# Shaping a helical minibinder against a CHRD domain-containing protein

The target was a CHRD domain-containing protein from the PVC group of bacteria, and the sequence used may represent just one domain of it. The site combined a set of strands with neighbouring loops, mixing hydrophobic side chains with polar and positively charged ones.

Target sequence: MAFVNNRRRPAARQFLRAGLGFLALLVSGTVACAQSATSAPANKYVPQAHFVDVQRSFVPSGTAAVPGAGVRAFQDPEPEAGGTERFELRWYANPPGLPPGVVLLLETIQERSATIKNHVLRSDRKSEGHVRSVIEITPEQIRQAGRILKWRARIVWRGRLLATRTCPDWDG

The starting design was a helical minibinder of 77 residues: QEEDDLDDMIEGAYILAQALRNSDGENAEELLEILEEMWEEIEEFADSSILSRRSRRRYRSLARFLLRILRRFRRRR

The predicted pose of the binder on its target:
Amino acid sequence: MAFVNNRRRPAARQFLRAGLGFLALLVSGTVACAQSATSAPANKYVPQAHFVDVQRSFVPSGTAAVPGAGVRAFQDPEPEAGGTERFELRWYANPPGLPPGVVLLLETIQERSATIKNHVLRSDRKSEGHVRSVIEITPEQIRQAGRILKWRARIVWRGRLLATRTCPDWDG
Amino acid sequence: QEEDDLDDMIEGAYILAQALRNSDGENAEELLEILEEMWEEIEEFADSSILSRRSRRRYRSLARFLLRILRRFRRRR
């Protein structure tokens, strides 16, 4: 029995759970053992984050279009598509912060496509406190499938879903 | 505890894998890299832990789903 658990963690904390498990077998009061385990913060950092705000803005192609090199400026490169859709994700990483590897996932549904499109940012640095992240939907993507109708933003770190924020009508 | 952590990792991997399935281009490559790293971590956890029958079933289901997706994208290179 003891050998089965040795690989899992060489730290001394393995005995803490095993010992409390014995108490559970003897008496139904072992629910208190789970309470003792709730002091895990001293042993393990628990990642937390939340969205503060998600602001979207749209920059029409005709607003800041770079003059084409002799090409028709009349017809903005994507006059039908209309420009860039920008999502500014403001979020907060609780102390002591999130090690590198935070993934911001933005799911979108566009006017002319029922398929969920995904846009991702990956953090390669520690995130702590207020963080601002920007995801832009390119004019090409807008031209292909239209404006963004629905969106859902998520914060994921090492498999943990830390936060979700959706547009009001994401579910319908 | 360790099973709760594994369940969280499986849930996050499932979310990202579904996102990868619907992705193309540059976003797909980045998601693929992230999933491969996360899968290695999940695999290590599962190998070093004693899992309940239910957790093992969930792990195997995820593994099959991820491997199918990852094979498809690795061939595209």

All structures, and every judgment of whether binding rose or fell, came from computation and were not checked by experiment. Each round mutated the best design so far, called the parent, and was compared with it.

## Round 1: D5I

D5I, in the binder's first helix, left predicted binding about the same and was not kept. It replaced a negative charge with a branched hydrocarbon, but neither the starting design nor the variant could be placed reliably on the target.

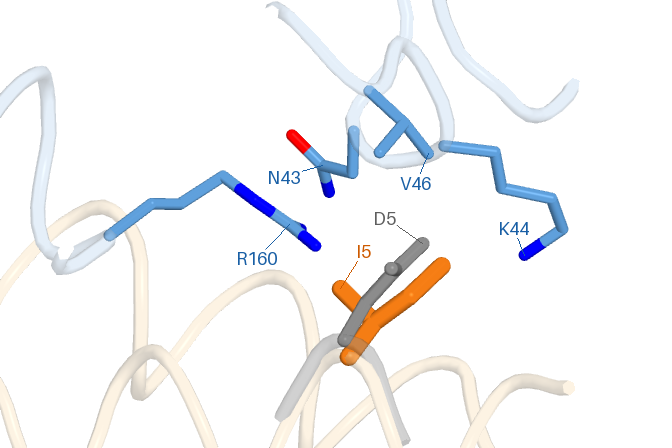
D5I near target N43, K44, V46 and R160, with the parent overlaid on the variant's pose, the old side chain gray, the new one orange and target residues blue. Only one of the repeated predictions is pictured each time, with dashes for its possible hydrogen bonds; the discussion ignores those that don't recur across predictions.

## Round 2: A13E, L16Y, D24E and L31S

Combining A13E, L16Y, D24E and L31S gave a poorer predicted binder, which was discarded. Both helices lost a leucine to a more polar residue, the first gained a charge, and an acidic loop residue grew longer. With no dependable pose, contacts could not explain the decline.

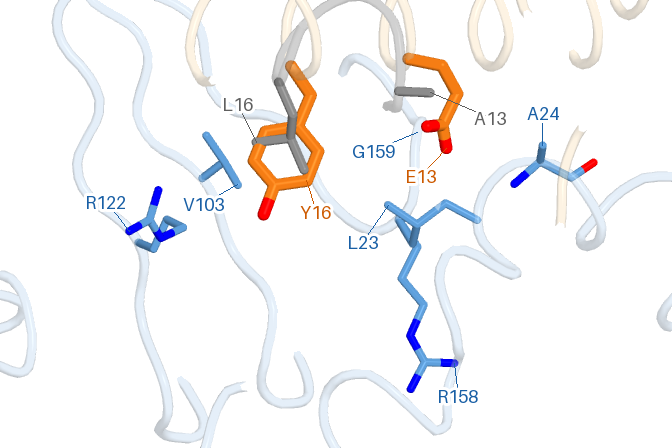
L16Y and A13E with target L23, A24, V103, R122, R158 and G159.

## Round 3: E41L

E41L was predicted to be tolerated, without benefit. Trading glutamate for hydrophobic leucine in the second helix left the binder's placement uncertain, and the parent stayed.

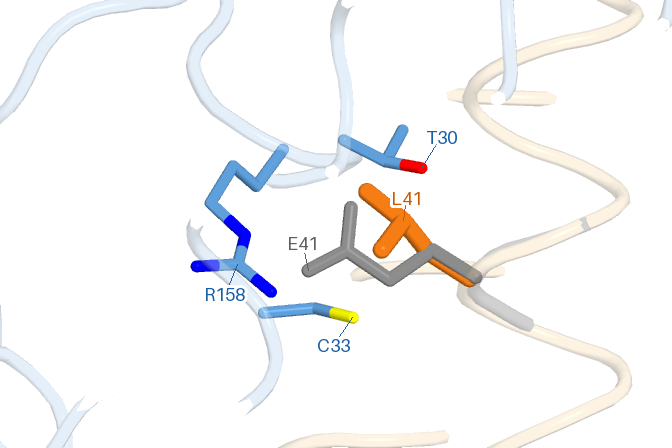
E41L with target T30, C33 and R158.

## Round 4: E2M

With E2M, predicted binding was essentially unchanged. Methionine removed a charge at the start of the first helix, but no clear binding mode emerged and the mutation was dropped.

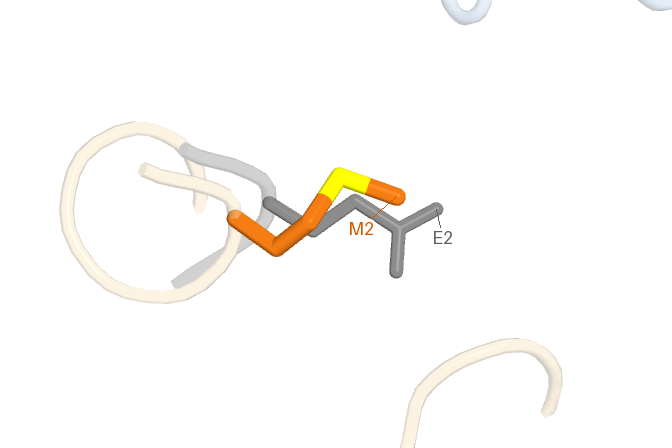
E2M, with no target residue near enough to draw.

## Round 5: E33K

E33K made neither a better nor a poorer predicted binder. This charge reversal in the second helix left the pose unresolved and was not retained.

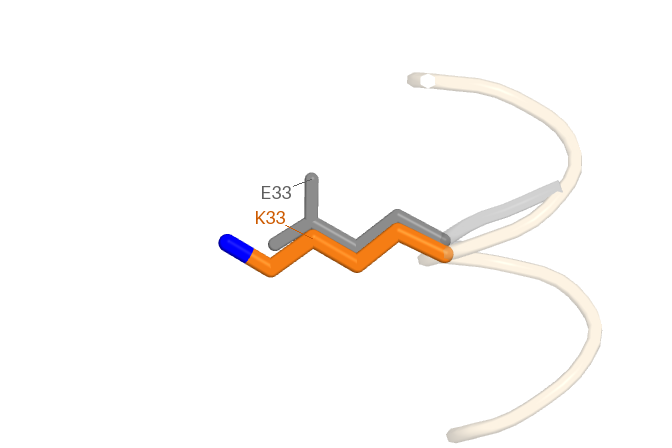
E33K, with no target residue within drawing range.

## Round 6: M9Y, E30D and E41K

M9Y, E30D and E41K together were predicted to be neutral. An aromatic ring, a shorter acid and a reversed charge produced no trustworthy interface, so the starting design remained the parent.

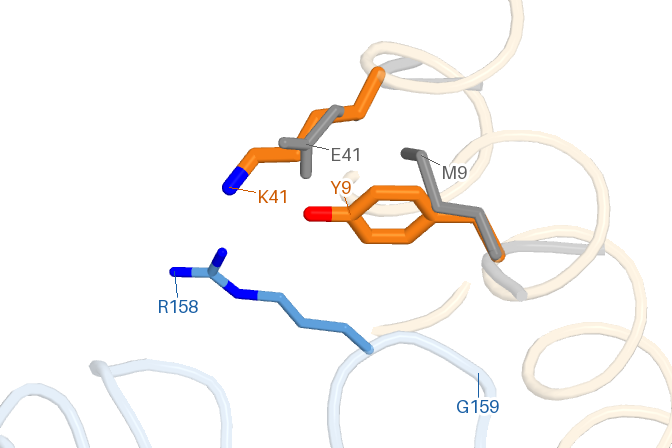
M9Y and E41K with target R158 and G159.

## Round 7: D8V

D8V made no real difference to predicted binding and was set aside. Valine put a small hydrophobic group on the first helix, but the binder's position on the target was still in doubt.

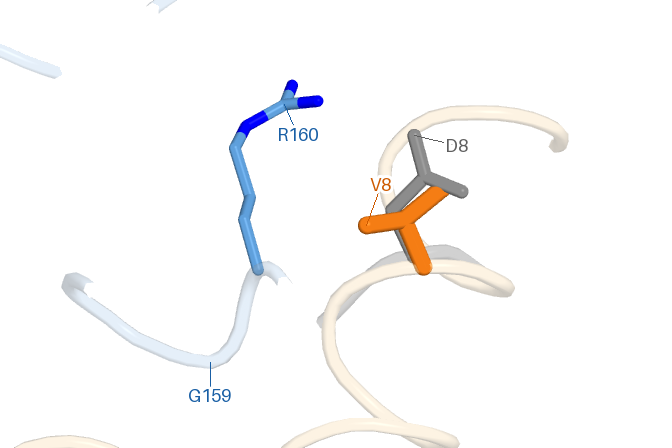
D8V with target G159 and R160.

## Round 8: D5I, E30L and M38T

D5I, E30L and M38T produced a far better predicted binder, which became the parent. A credible pose now appeared. Binder I5 rested against target N43, binder L30 lay against target V120 and R122, and binder T38 grazed target G159.

Leucine plausibly suited its spot because it could cover both a valine and the hydrocarbon stem of an arginine. Still, no single mutation could claim the gain. D5I alone had changed little in round 1, suggesting that at least one of its partners was needed.

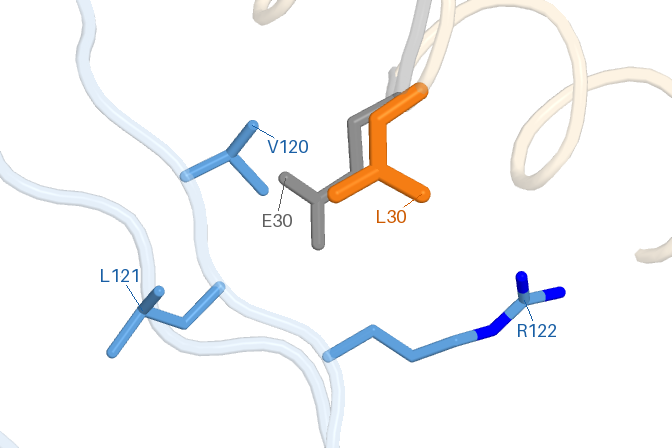
E30L with target V120, L121 and R122.

## Round 9: I15V

Predicted binding was weaker with I15V, so isoleucine stayed. In the first helix, I15 had leaned on target L161, whereas V15 met target R154 instead. The pose shifted, and binder N27 lost contact with target V120. Valine is one carbon smaller and may have lacked the reach to fit snugly against the target's leucine.

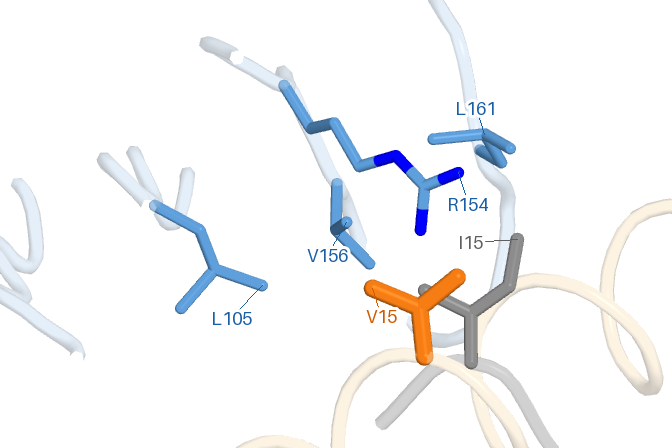
I15V with target L105, R154, V156 and L161.

## Round 10: A19K, E43Q, F45L and S48N

The set A19K, E43Q, F45L and S48N was predicted to be highly damaging and was rejected. In the parent, A19 had nestled against target N118, F45 had met target A40, S48 had brushed target T38, and E43 had lacked a consistent partner. The variant could no longer be placed reliably. A long, positive lysine may have fitted badly where alanine had sat, but the other mutations could also have been responsible.

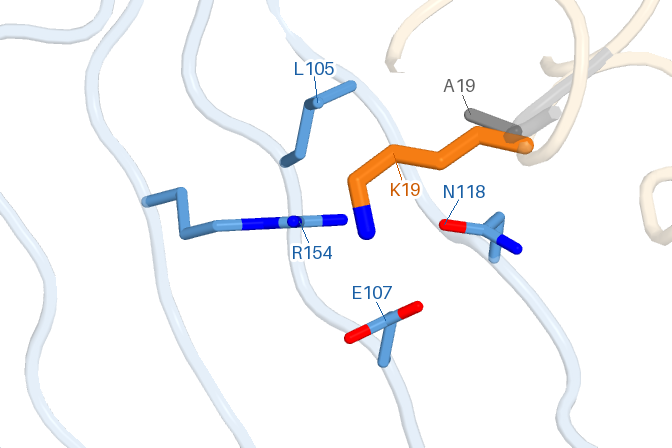
A19K overlaid on the parent's pose, with target L105, E107, N118 and R154.

## Round 11: E37L

E37L gave a much poorer predicted binder and was not kept. Binder E37, in the second helix, had formed a salt bridge with target R122, which leucine only skimmed. The shifted pose added contacts elsewhere, including a salt bridge from binder E2 to target K44, but these did not compensate. The likeliest reading was that the arginine needed an opposite charge at this position.

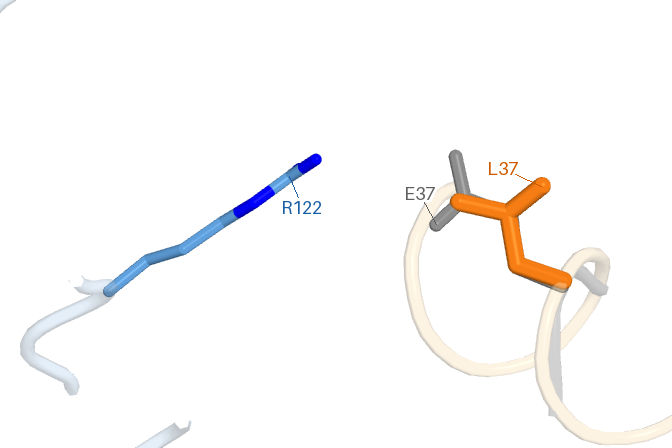
E37L with target R122.

## Round 12: D8E, M9A and L16V

After D8E, M9A and L16V, predicted binding was far weaker, and the parent stood. Binder D8 had made a salt bridge with target R160. Binder M9 had lightly touched target R158 and G159, as binder L16 had target V103 and L105. The variant had no reliable pose. Shrinking two hydrophobic side chains may have undermined the first helix's packing, although the longer acid could not be ruled out.

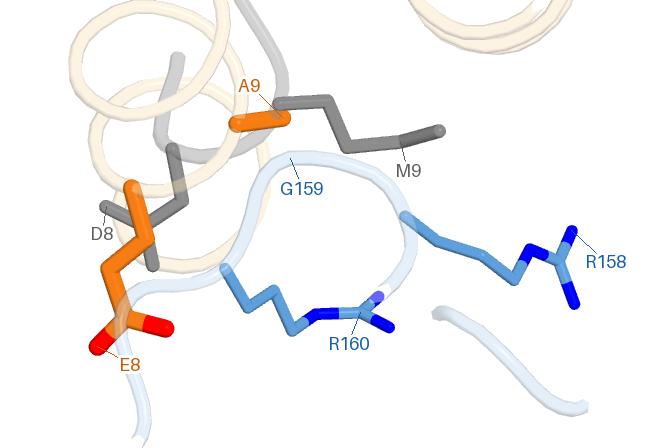
D8E and M9A with target R158, G159 and R160.

## Round 13: D8M

D8M was predicted to be advantageous and was carried forward. The aspartate's salt bridge with target R160 gave way to methionine packing against target V46 and R160. As the pose adjusted, binder E2 formed a salt bridge with target K44 and binder I5 settled against the same lysine, while binder E33 lost its bridge to target R122.

A flexible hydrophobic chain apparently served better than a charge between these loops. Valine had not helped here in round 7, but it is shorter and was tried before the binder had a defined pose.

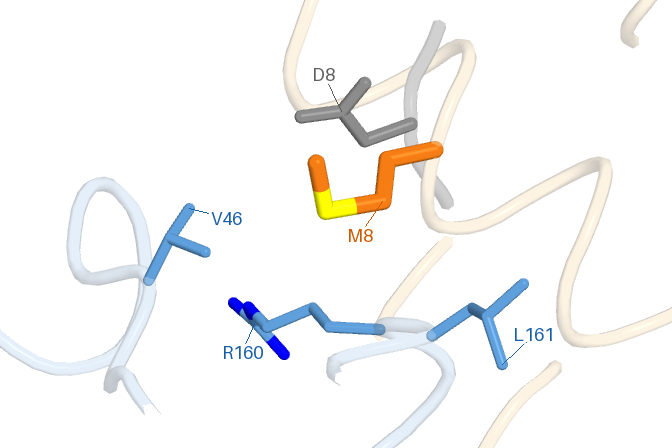
D8M with target V46, R160 and L161.

## Round 14: N22Q

N22Q strengthened predicted binding and joined the parent. Near the end of the first helix, N22 had only just reached target I116 and N118. Q22 lay against I116 and hydrogen-bonded to N118, with which it also made a backbone-to-backbone hydrogen bond. Glutamine's extra methylene probably brought the same amide chemistry within better reach. The pose also moved, taking binder I15 off target R154.

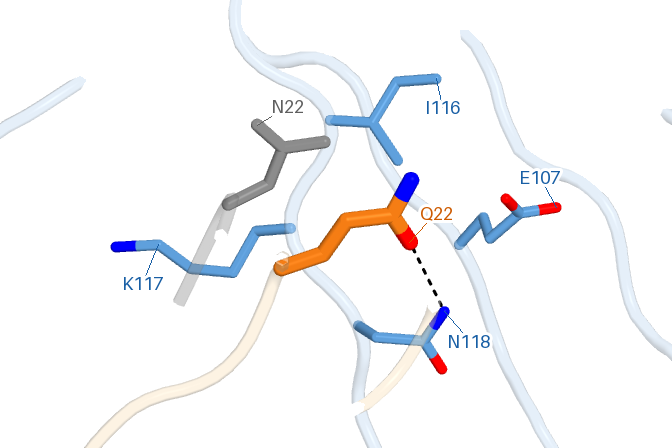
N22Q with target E107, I116, K117 and N118.

## Round 15: S48D

S48D was predicted to be tolerated but offered no gain, so serine stayed. In the second helix, S48 had hydrogen-bonded to target K44, whereas D48 made only glancing contact with it in a shifted pose. Placing an acid near a lysine did not guarantee a salt bridge.

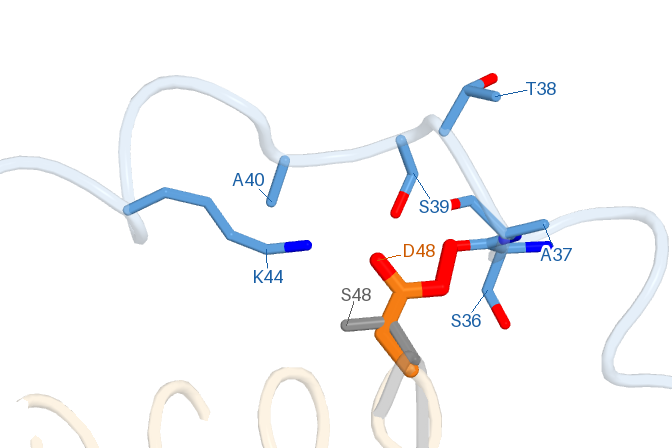
S48D with target S36, A37, T38, S39, A40 and K44.

## Round 16: Q1N, D4R, A13S and N27T

Q1N, D4R, A13S and N27T yielded a better predicted binder, and all were kept. Binder positions 1, 4 and 13 had lacked steady partners. Now N1 and R4 rested on target V46, and S13 brushed target G159. Binder T27 only grazed target N118 and V120, where N27 had packed against V120.

In the altered pose, binder M8 gained a backbone-to-backbone hydrogen bond with target L161, and binder E11 packed against that leucine. Binder Q22 lost its backbone bond to target N118, and binder E2 and F45 stopped packing against target K44. Closer engagement around target V46 and L161 may have outweighed these losses, though no mutation was tested separately.

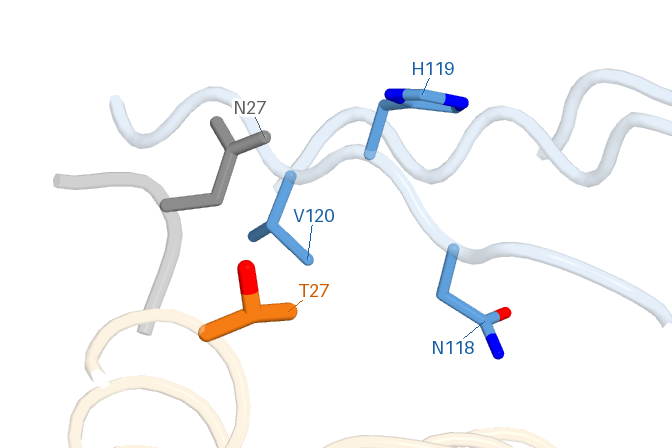
N27T with target N118, H119 and V120.

## Round 17: A19W, I34F and F45E

With A19W, I34F and F45E, predicted binding was much weaker, and the parent was retained. Binder A19 had touched target L105 and N118, while W19 also spread over L106, E107, H119 and V120. Binder F34 kept the isoleucine's contacts with target V103 and R122 and added V120. Binder E45 made a salt bridge with target K44, where F45 had lacked a steady partner.

These added contacts did not explain the decline. The pose shifted and binder L31 came off target V120, so the bulky rings may have disturbed a close fit.

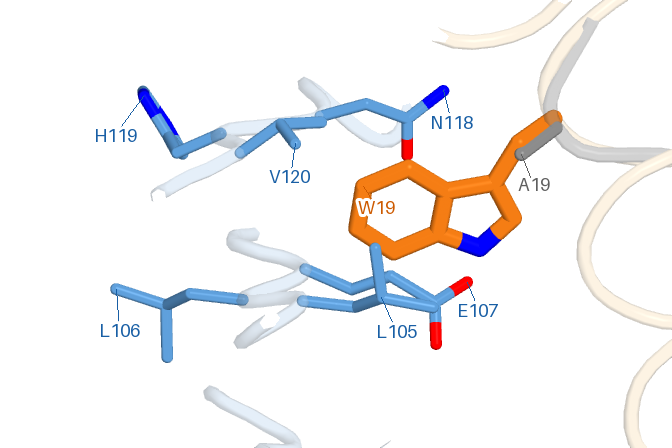
A19W with target L105, L106, E107, N118, H119 and V120.

## The final design and what the target wants

The best design came from round 16 and was a far better predicted binder than the start, with a confidently modelled interface. It carried Q1N, D4R, D5I, D8M, A13S, N22Q, N27T, E30L and M38T.

Final sequence: NEERILDMMIEGSYILAQALRQSDGETAELLLEILEETWEEIEEFADSSILSRRSRRRYRSLARFLLRILRRFRRRR

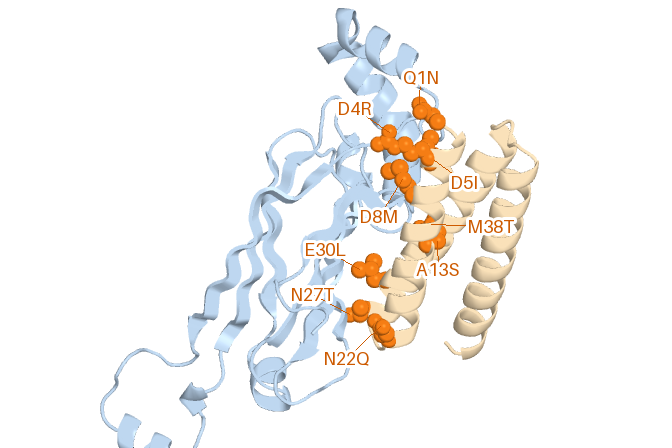
The final complex, with the target pale blue, the binder pale orange and side chains that differ from the start as orange spheres.

Along the first helix, the predictions favored hydrophobic side chains with enough reach. Binder M8 lay against target V46, P47 and R160, and binder I15 against target R154 and L161. Further along, binder Q22 supplied a long amide for target I116 and N118. Single mutations supported each of these choices. Binder N1, R4 and I5 also gathered around target V46, while binder M9 met target R160 and binder L16 met target V156, though their individual value was less certain.

On the second helix, the favored arrangement was aliphatic packing beside negative charge. Binder L30 and L31 covered target V120, binder I34 met target V103 and R122, and binder E33 and E37 formed salt bridges with R122. The evidence for an acid was strongest at position 37.

The predictions argued against replacing that acid with leucine or shortening binder I15. More tentatively, since the evidence came from combined mutations, they favored keeping binder M9, L16 and I34, and leaving position 19 small against target L105 and N118. Extra contacts alone did not ensure stronger predicted binding: swapping an acid for a hydrophobic residue helped at position 8 and hurt badly at position 37.